Questions and answers on a designed binder for a YkgJ family cysteine cluster protein

Target, a YkgJ family cysteine cluster protein from Archaea (possibly one domain of it): MDEDLCQTLSRACDDCHLAGGCCFEARPPLSQKRIDILMENGVSADAIEFVGYKRLRLRQDGFCVLFRDGKCSIHDIKPETCVAGPFTFDIEDDMLQIFLKRESICPMVRFLRANRKAYDALFETSVEKIMDLIRSVPEEEMAQILQIDEPQTDLVAEIRLED

Starting binder, a 63-residue minibinder: QDLPALAAGSNVRIRIFDLDSGRSYSFDARGNALNAEGMDPRFYDRLVRLVRETLAFYRARRQ

Predicted complex (target, then binder):
């Protein structure tokens, strides 16, 4: 992360998560389509693990295995949930629910809530990427992904998937 | 979070919550605002279309 951007986004915050914070303990789920893209771009199969669904591994220090030199080494092809940033999702009874992380765990949320244009743009992109993931991951793997708890979030949208 | 679920059979397809005001905005399958207070419904038209396309794909895969 550029130091100027980090300081601009987080000046009112004690902790700057942008110094690699989005890659700390990040284990994004991966569709086979995403895996193929990553491997075509030089990512080793060793970076990927299966735990009922496919995901990226962590290093011993808790950072994503692809975090290098203070940044994501796959920025242009990052997984859908990494693009969605502070927005997370759940599916229950054919209802897609979109959540936003609280400022306490993602300081960028303060900026987004203060800037409607930025919020709306990222929200739309995030929903699009979440839908891309849902379309591309096998149902049995998605069921495992949906069991992951995302504490400290607030519901920001509900979308009925069934007519 | 204790939010009411979207009712089956209603016109409401999408509900958006504004955390700062505590208001919610409701949209039908065509993107028309039903209970939005001044929200521009064209902002969410693409989201409604994306949802419908994904739902059709998801249903086809489940068969």
């Amino acid at each position: 992360m550029d130091e100027d951007l980090c300081q601009t986004l987080s000046r009112a915050c004690d902790d700057c998560h942008l110094a690699g914070g989005c890659c700390f303990e990040a284990r994004p789920p991966l569709s086979q389509k995403r895996i193929d893209i990553l491997m075509e771009n030089g990512v080793s199969a060793d970076a990927i693990e299966f735990v009922g669904y496919k995901r990226l591994r962590l290093r011993q220090d808790g950072f994503c295995v692809l975090f290098r030199d203070g940044k994501c080494s796959i920025h242009d092809i990052k997984p859908e949930t990494c693009v969605a940033g502070p927005f997370t999702f759940d599916i229950e009874d054919d209802m897609l629910q979109i959540f936003l992380k609280r400022e306490s765990i993602c300081p960028m949320v303060r900026f987004l809530r203060a800037n409607r244009k930025a919020y709306d743009a990222l929200f739309e992109t995030s929903v699009e990427k979440i839908m891309d993931l849902i379309r591309s991951v096998p149902e049995e793997e998605m069921a495992q992904i949906l069991q992951i708890d995302e504490p400290q979030t607030d519901l920001v949208a509900e979308i009925r998937l069934e007519d | 979070q204790d939010l009411p679920a979207l009712a089956a059979g209603s016109n409401v397809r999408i509900r958006i919550f504004d955390l700062d005001s505590g208001r919610s905005y409701s949209f039908d399958a065509r993107g028309n605002a039903l209970n939005a207070e001044g929200m521009d419904p064209r902002f969410y038209d693409r989201l409604v279309r994306l949802v419908r396309e994904t739902l059709a794909f998801y249903r086809a895969r489940r068969q």

Q: Where does the binder sit, and how are the trials judged?

A: Binder strand 1 (around residues 13 to 18) pairs with the target strand from Asp154 to Arg160, and binder helix 1 (around residues 43 to 62) lies against target helices between Arg113 and Arg135. The target's tail, Leu161 to Asp163, is close by. Structures and outcomes alike are computed, not measured: each effect comes from comparing the interface scores a structure prediction model gives. Each trial is compared with the parent, the best design so far.

Q: Does the double substitution isoleucine 14 to lysine and threonine 54 to glutamate favour binding or disfavour it?

A: It disfavours it, by a large predicted margin, and the parent stays. In the parent, Ile14 on the strand packs against target Ile159, and Thr54 on the helix against target Met131. The variant settles into no reliable pose, so its contacts can't be read. A likely reason is that both substitutions put charge beside nonpolar side chains.

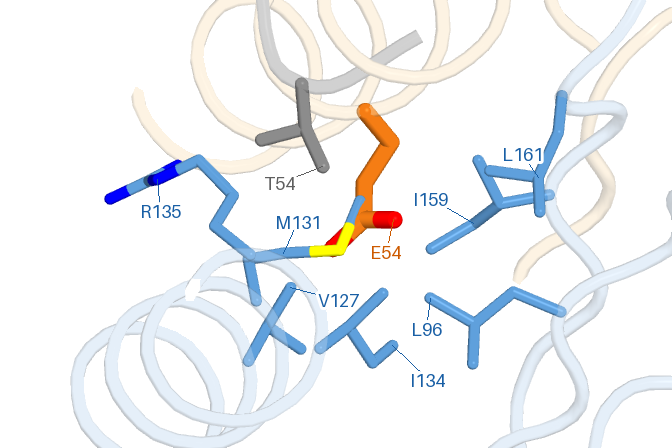
Threonine 54 to glutamate, with the variant laid onto the earlier pose: old side chain gray, new one orange, and target residues including Met131, Ile134 and Ile159 blue. Dashes in these pictures mark polar contacts in a single prediction; the text follows the consensus of the predictions, so the two can differ.

Q: True or false: glutamine 1 to glutamate with leucine 50 to proline strengthens binding to the target.

A: False; predicted binding is essentially unchanged, and the parent stays. Residue 1 has no steady contact either way. On the helix, Leu50 packs on target Glu128, while Pro50 packs on Met131 in a shifted pose. Binder Val51, Thr54 and Leu55 gain contacts with target Leu96, Ile134 and Asp94; Leu6 loses Met95 and Arg13 its packing on Arg160. Perhaps these gains and losses offset each other.

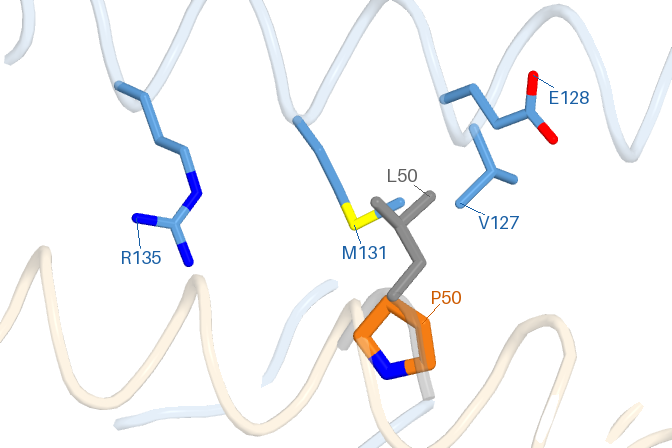
Leucine 50 to proline, near target Val127, Glu128, Met131 and Arg135.

Q: Does the variant with leucine 19 to aspartate and leucine 50 to alanine retain less affinity for the target than the parent?

A: Yes, it is predicted to retain less, so the parent is kept. Leu19, in the loop after the strand, packs on target Arg113, Asp154 and Val156; Leu50 packs on Glu128. The variant has no trustworthy pose. Both substitutions remove a large nonpolar side chain, which probably costs packing, though the trial can't separate them.

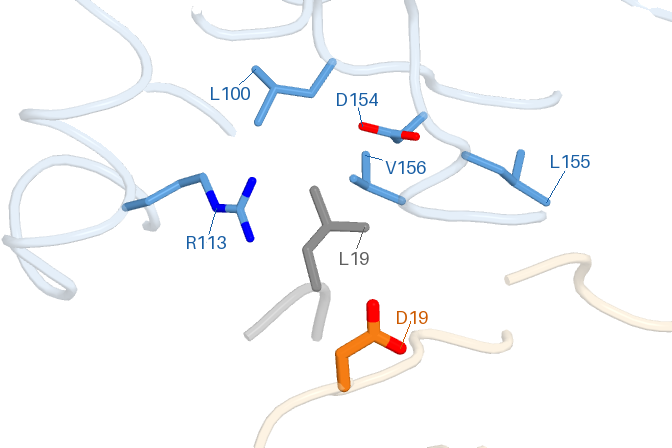
Leucine 19 to aspartate, with the variant laid onto the earlier pose, near target Arg113, Asp154 and Val156.

Q: Would you expect arginine 46 to methionine, together with leucine 50 to alanine, to destabilise the binder–target complex?

A: Yes, the complex is likely destabilised, and the parent carries on. Arg46 on the helix forms a salt bridge with target Glu124, and its neighbour Leu50 packs on Glu128. The variant's pose is too uncertain to read. Methionine has no charge to offer Glu124, a plausible part of the loss.

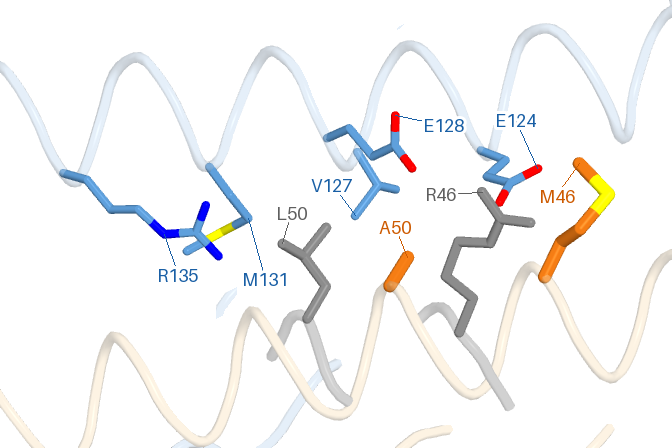
Arginine 46 to methionine and leucine 50 to alanine, near target Glu124, Glu128 and Met131.

Q: Is binding to the target enhanced by the variant with leucine 6 to glutamate and arginine 13 to methionine?

A: No, it is predicted to be essentially unaltered, and the parent stays. Leu6 packs on target Met95, Glu158 and Arg160; Glu6 holds nothing steadily. Arg13 has a salt bridge with Asp163 but sits close to the like charge of Arg160. Met13 gives up both, yet keeps its backbone pairing with Arg160 and packs on it. Losing a good and a bad charge contact together may explain the even result.

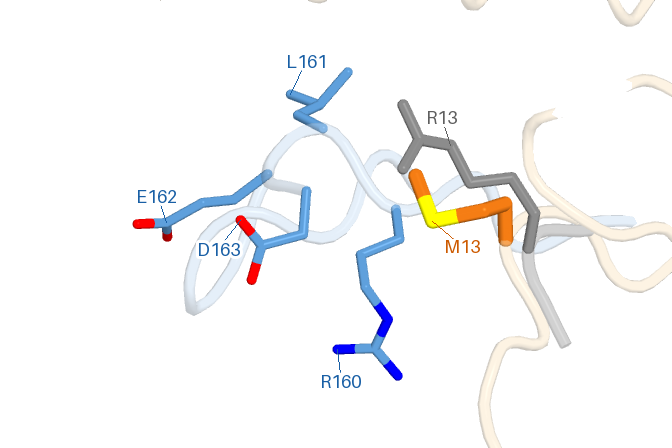
Arginine 13 to methionine, near target Arg160, Leu161, Glu162 and Asp163.

Q: Do arginine 13 to leucine and arginine 61 to phenylalanine strengthen how the binder holds onto the target?

A: Yes, the model predicts stronger binding, and both substitutions enter the parent. Leu13 keeps the backbone pairing with target Arg160 and the packing on it, without Arg13's salt bridge to Asp163. At the end of the helix, Arg61 made hydrogen bonds to the target's backbone at Arg135 and Val137; Phe61 instead packs on Met131, Ile134, Arg135 and Leu161. That broad nonpolar contact is a likely contributor, but the two substitutions are not tested apart.

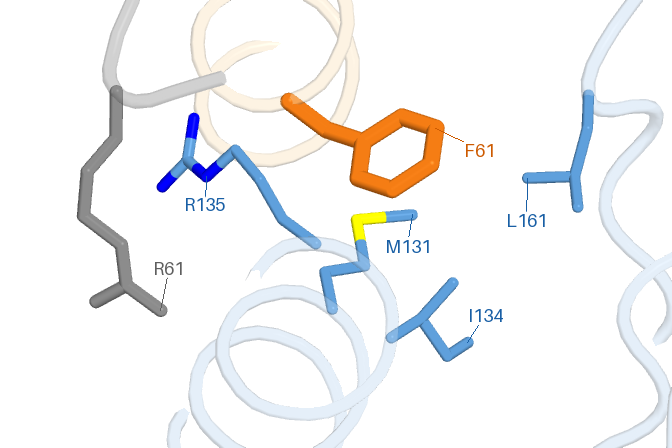
Arginine 61 to phenylalanine, with the old binder laid onto the new pose, near target Met131, Ile134, Arg135 and Leu161.

Q: Does alanine 5 to arginine with tyrosine 58 to arginine favour binding or disfavour it?

A: It disfavours it, according to the prediction, so the parent is unchanged. The new contacts look attractive: Arg5 forms a salt bridge with target Glu92, and Arg58 one with Asp163 while still packing on Leu161. However, Tyr58's hydrogen bond to the backbone of Arg160 goes, as do Ser10's backbone hydrogen bond to Arg160 and Leu13's packing there. Those losses around Arg160 may outweigh the added charge pairs.

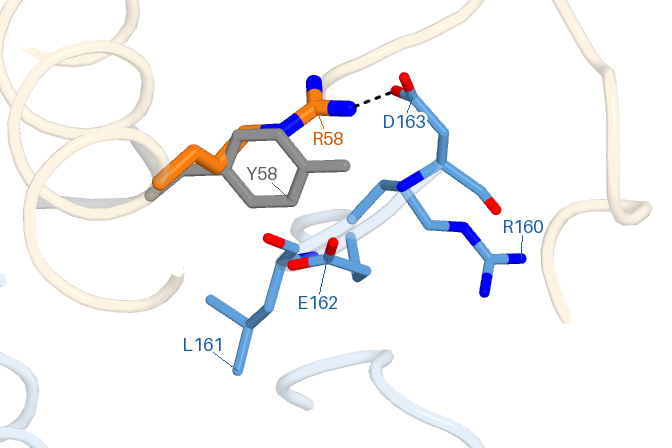
Tyrosine 58 to arginine, with the old binder laid onto the new pose, near target Arg160, Leu161 and Asp163.

Q: True or false: phenylalanine 17 to lysine with alanine 60 to glutamate strengthens binding to the target.

A: False; predicted binding gets much weaker, and the parent stays. Phe17 on the strand packs on target Leu155, Val156, Ala157 and Glu158. Lys17 keeps the backbone pairing with Val156 but packs only on that residue. Ala60's backbone hydrogen bond to Arg135 disappears, and so does the salt bridge between binder Asp20 and target Arg113. Replacing a ring with a flexible charged chain on a largely nonpolar patch probably hurts.

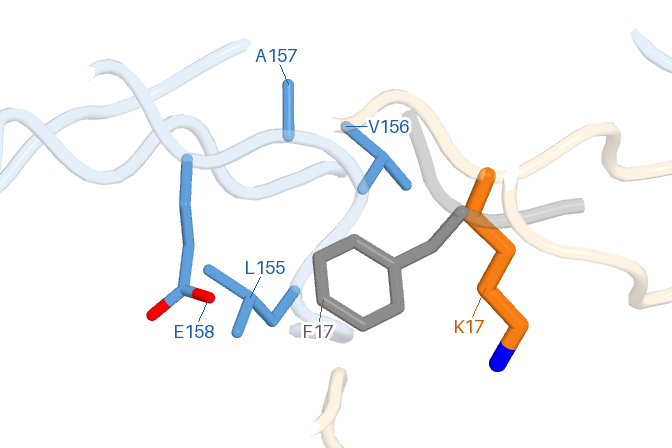
Phenylalanine 17 to lysine, near target Leu155, Val156, Ala157 and Glu158.

Q: Does the variant with valine 12 to threonine and aspartate 20 to proline retain less affinity for the target than the parent?

A: Yes, less is the prediction, and the parent holds its place. Thr12 gains a backbone hydrogen bond to target Arg160, where Val12 has only light contact. Asp20's salt bridge with Arg113 is lost; Pro20 packs on Arg116 and Tyr119 instead. Removing a negative charge from beside Arg113 is a reasonable suspect.

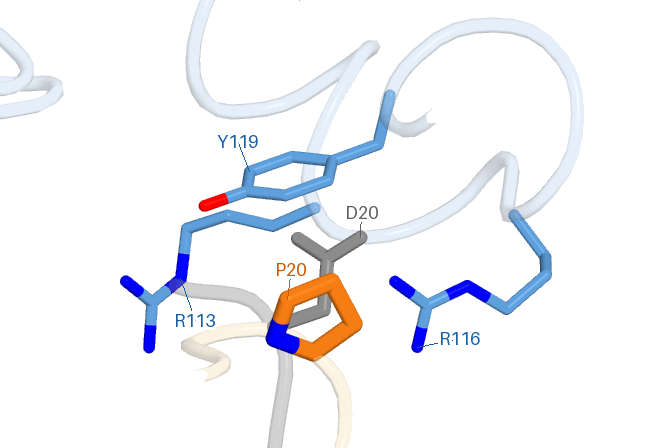
Aspartate 20 to proline, with the old binder laid onto the new pose, near target Arg113, Arg116 and Tyr119.

Q: Would you expect tyrosine 58 to valine and arginine 62 to asparagine to destabilise the binder–target complex?

A: No, predicted stability stays about the same, and the parent remains. Tyr58 loses its hydrogen bond to the backbone of target Arg160, and Val58 makes only light contacts. Arg62 gives up a salt bridge with Asp163 and a hydrogen bond to the backbone of Leu161; Asn62 packs on Glu162. Binder Phe57 gains packing on Met131, but the contacts don't clearly explain why so much loss costs so little.

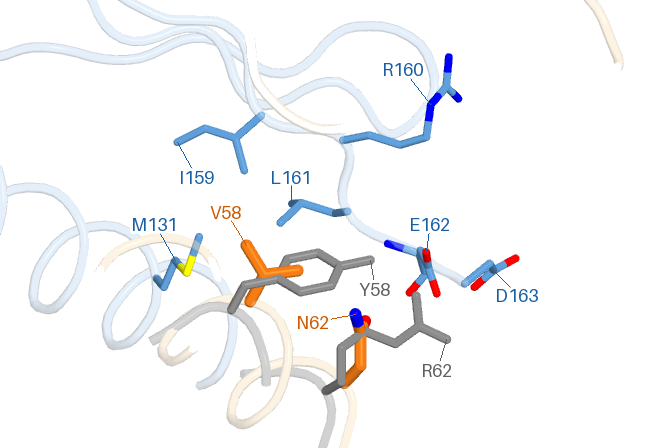
Tyrosine 58 to valine and arginine 62 to asparagine, near target Met131, Ile159, Arg160 and Asp163.

Q: Is binding to the target enhanced by the variant with leucine 19 to isoleucine and arginine 46 to lysine?

A: No, it is predicted to be diminished, and the parent is kept. Ile19 still packs on target Arg113 but no longer on Asp154 or Val156. Arg46 has a salt bridge with Asp120 and packs on Arg116; Lys46 makes only slight contact with Asp120. Even these conservative swaps lose contact, which probably accounts for the drop.

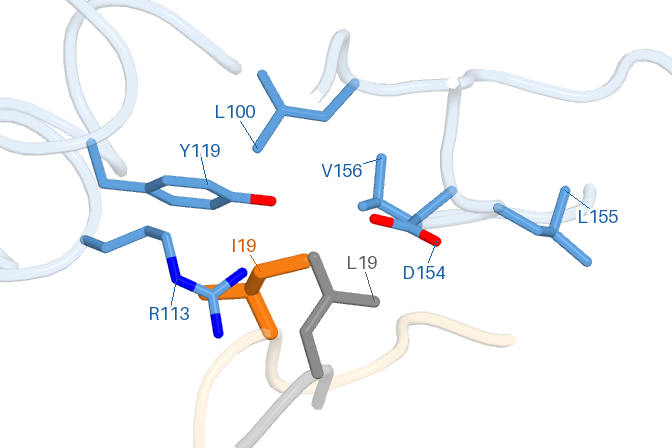
Leucine 19 to isoleucine, near target Arg113, Asp154 and Val156.

Q: Do isoleucine 16 to valine and phenylalanine 17 to tyrosine strengthen how the binder holds onto the target?

A: No, the prediction is that binding gets weaker, so the parent stays. Val16 is smaller and loses Ile16's light contact with target Phe123. Tyr17 keeps all of Phe17's packing and its backbone pairing with Val156, and adds a hydrogen bond to Glu158. The contacts alone don't explain the result.

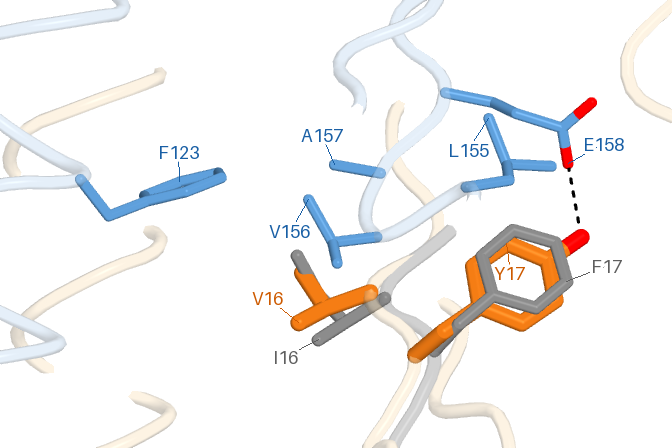
Isoleucine 16 to valine and phenylalanine 17 to tyrosine, near target Phe123, Val156 and Glu158.

Q: Does arginine 15 to leucine with phenylalanine 61 to tyrosine favour binding or disfavour it?

A: It disfavours it, with a large predicted loss, and the parent is untouched. Leu15 keeps the strand's backbone pairing with target Glu158 but loses Arg15's salt bridge to it. Tyr61 makes only slight contact with Arg135, where Phe61 packs on four residues. Lost charge pairing and lost nonpolar packing probably both matter, in unknown shares.

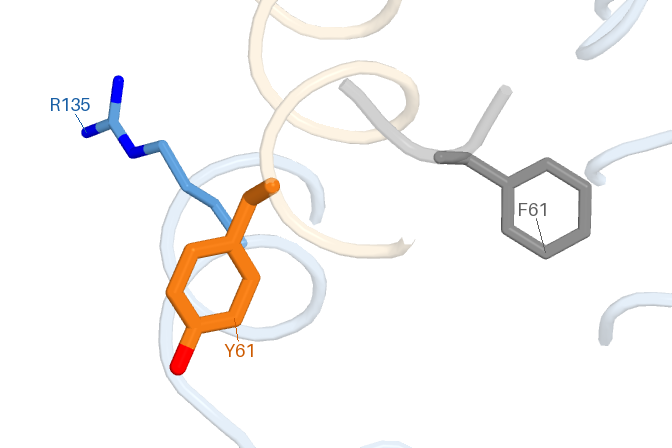
Phenylalanine 61 to tyrosine, with the old binder laid onto the new pose, near target Arg135.

Q: True or false: leucine 13 to glutamate with aspartate 20 to lysine strengthens binding to the target.

A: False; the model predicts much weaker binding, and the parent stays. Glu13 keeps the backbone pairing with target Arg160 but not Leu13's packing. Lys20 has no steady contact, where Asp20 has a salt bridge with Arg113. A positive charge near Arg113 is likely unfavourable, though glutamate 13 may share the blame.

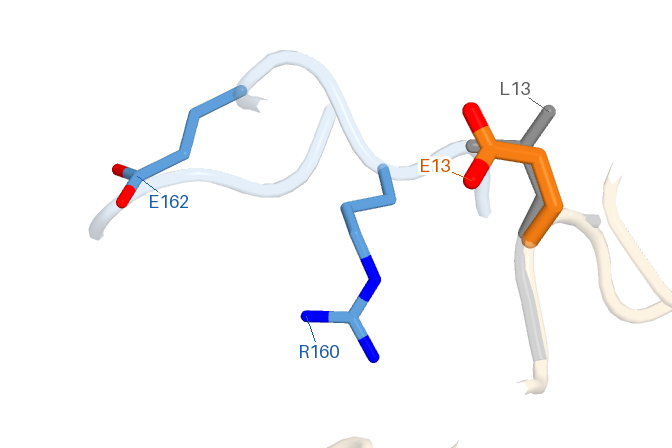
Leucine 13 to glutamate, near target Arg160 and Glu162.

Q: Does the variant with serine 10 to threonine and leucine 19 to serine retain less affinity for the target than the parent?

A: Yes, far less by prediction, and the parent is retained. Ser10 makes a backbone hydrogen bond to target Arg160, and Leu19 packs on Arg113, Asp154 and Val156. The variant gives no dependable pose. Serine is small and polar, so it probably can't replace leucine's packing.

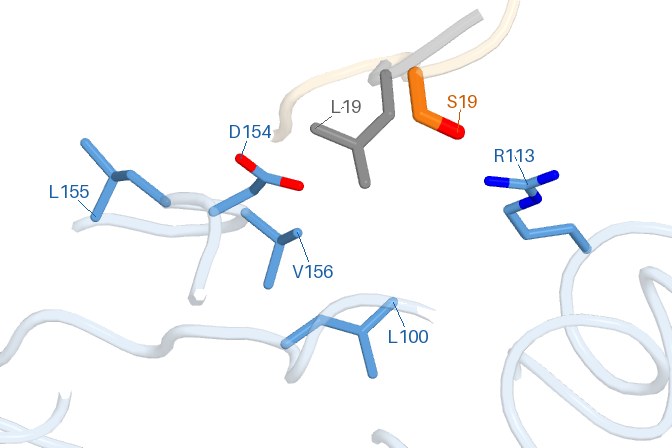
Leucine 19 to serine, near target Arg113, Asp154 and Val156.

Q: Would you expect phenylalanine 17 to histidine and methionine 39 to isoleucine to destabilise the binder–target complex?

A: No, the complex is predicted to be stabilised, and both substitutions join the parent. His17 still packs on target Leu155, Val156 and Ala157, keeps the backbone pairing with Val156, and adds a hydrogen bond to Glu158. Residue 39, in a loop, has no steady contact before or after. A ring that is also polar plausibly suits this spot, but tyrosine 17 made the same kind of bond in a variant predicted to bind less well, so the explanation is tentative.

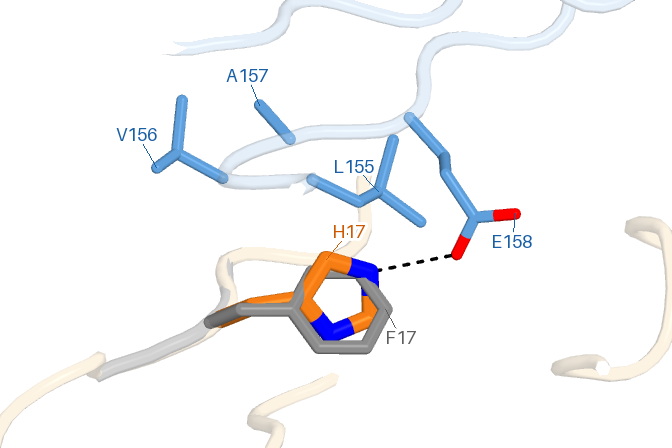
Phenylalanine 17 to histidine, near target Leu155, Val156, Ala157 and Glu158.

Q: Is binding to the target enhanced by the variant with phenylalanine 57 to alanine and tyrosine 58 to arginine?

A: Yes, predicted binding is enhanced, and both substitutions are carried forward. Phe57 packs on target Glu124 and Glu128; Ala57 only lightly meets Val127 and Met131. Arg58 keeps the hydrogen bond to the backbone of Arg160 and adds a salt bridge with Asp163, giving up Tyr58's packing on Met131 and Ile159. The new charge pair may help, yet arginine 58 also appeared alongside arginine 5 in a variant that was predicted to lose affinity, so its effect seems to depend on context.

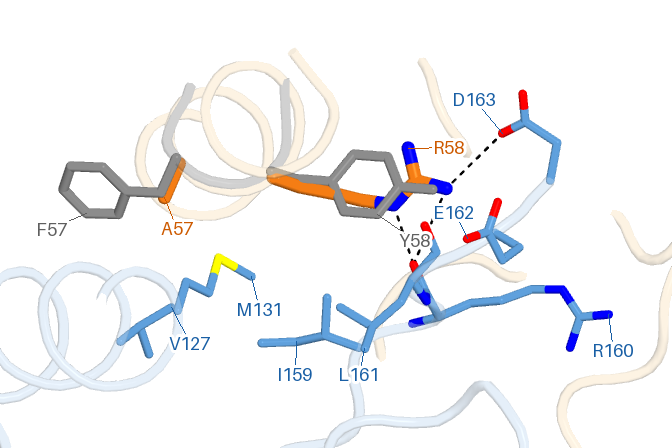
Phenylalanine 57 to alanine and tyrosine 58 to arginine, near target Met131, Ile159, Arg160 and Asp163.

Q: Which design is the overall best?

A: The last variant is, with leucine 13, histidine 17, isoleucine 39, alanine 57, arginine 58 and phenylalanine 61. It is predicted to bind far better than the starting design.

Final binder: QDLPALAAGSNVLIRIHDLDSGRSYSFDARGNALNAEGIDPRFYDRLVRLVRETLAARRAFRQ

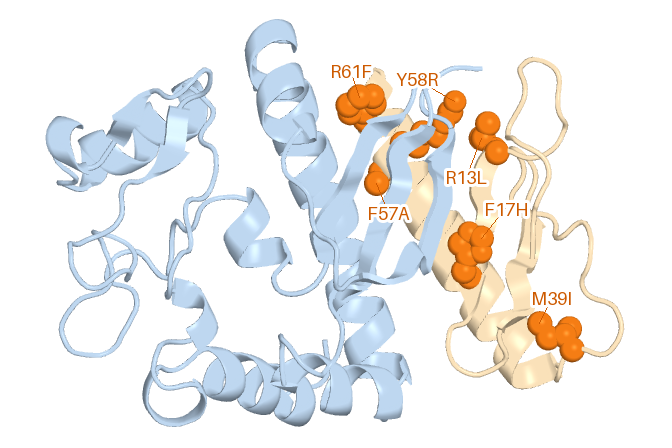
The whole final complex, with the target pale blue, the binder pale orange, and the side chains that differ from the start as orange spheres.

Q: What does this target want from a binder?

A: The predictions favor a strand that pairs with target residues 156 to 160, carrying arginine at 15 to meet Glu158 and an aromatic ring at 17; histidine is in the best design, and lysine fared badly. Position 19 wants leucine: aspartate, isoleucine and serine all came with predicted losses. Position 20 wants aspartate to face Arg113, since proline and lysine both appeared in variants with lower predicted affinity. On the helix, arginine 46 seems worth keeping near Asp120 and Glu124, and phenylalanine at 61 fills the nonpolar patch around Met131, Ile134 and Leu161. Arginine at 58 can pair with Asp163, if the surrounding contacts hold. At 13, leucine is in the best design and methionine looked tolerable, while glutamate was in a variant with a large predicted loss. Best avoided are charges set against nonpolar patches, positive charge near Arg113, and trimmed side chains at 19. Because substitutions were made in pairs, each of these lessons is a lead rather than a proven single effect.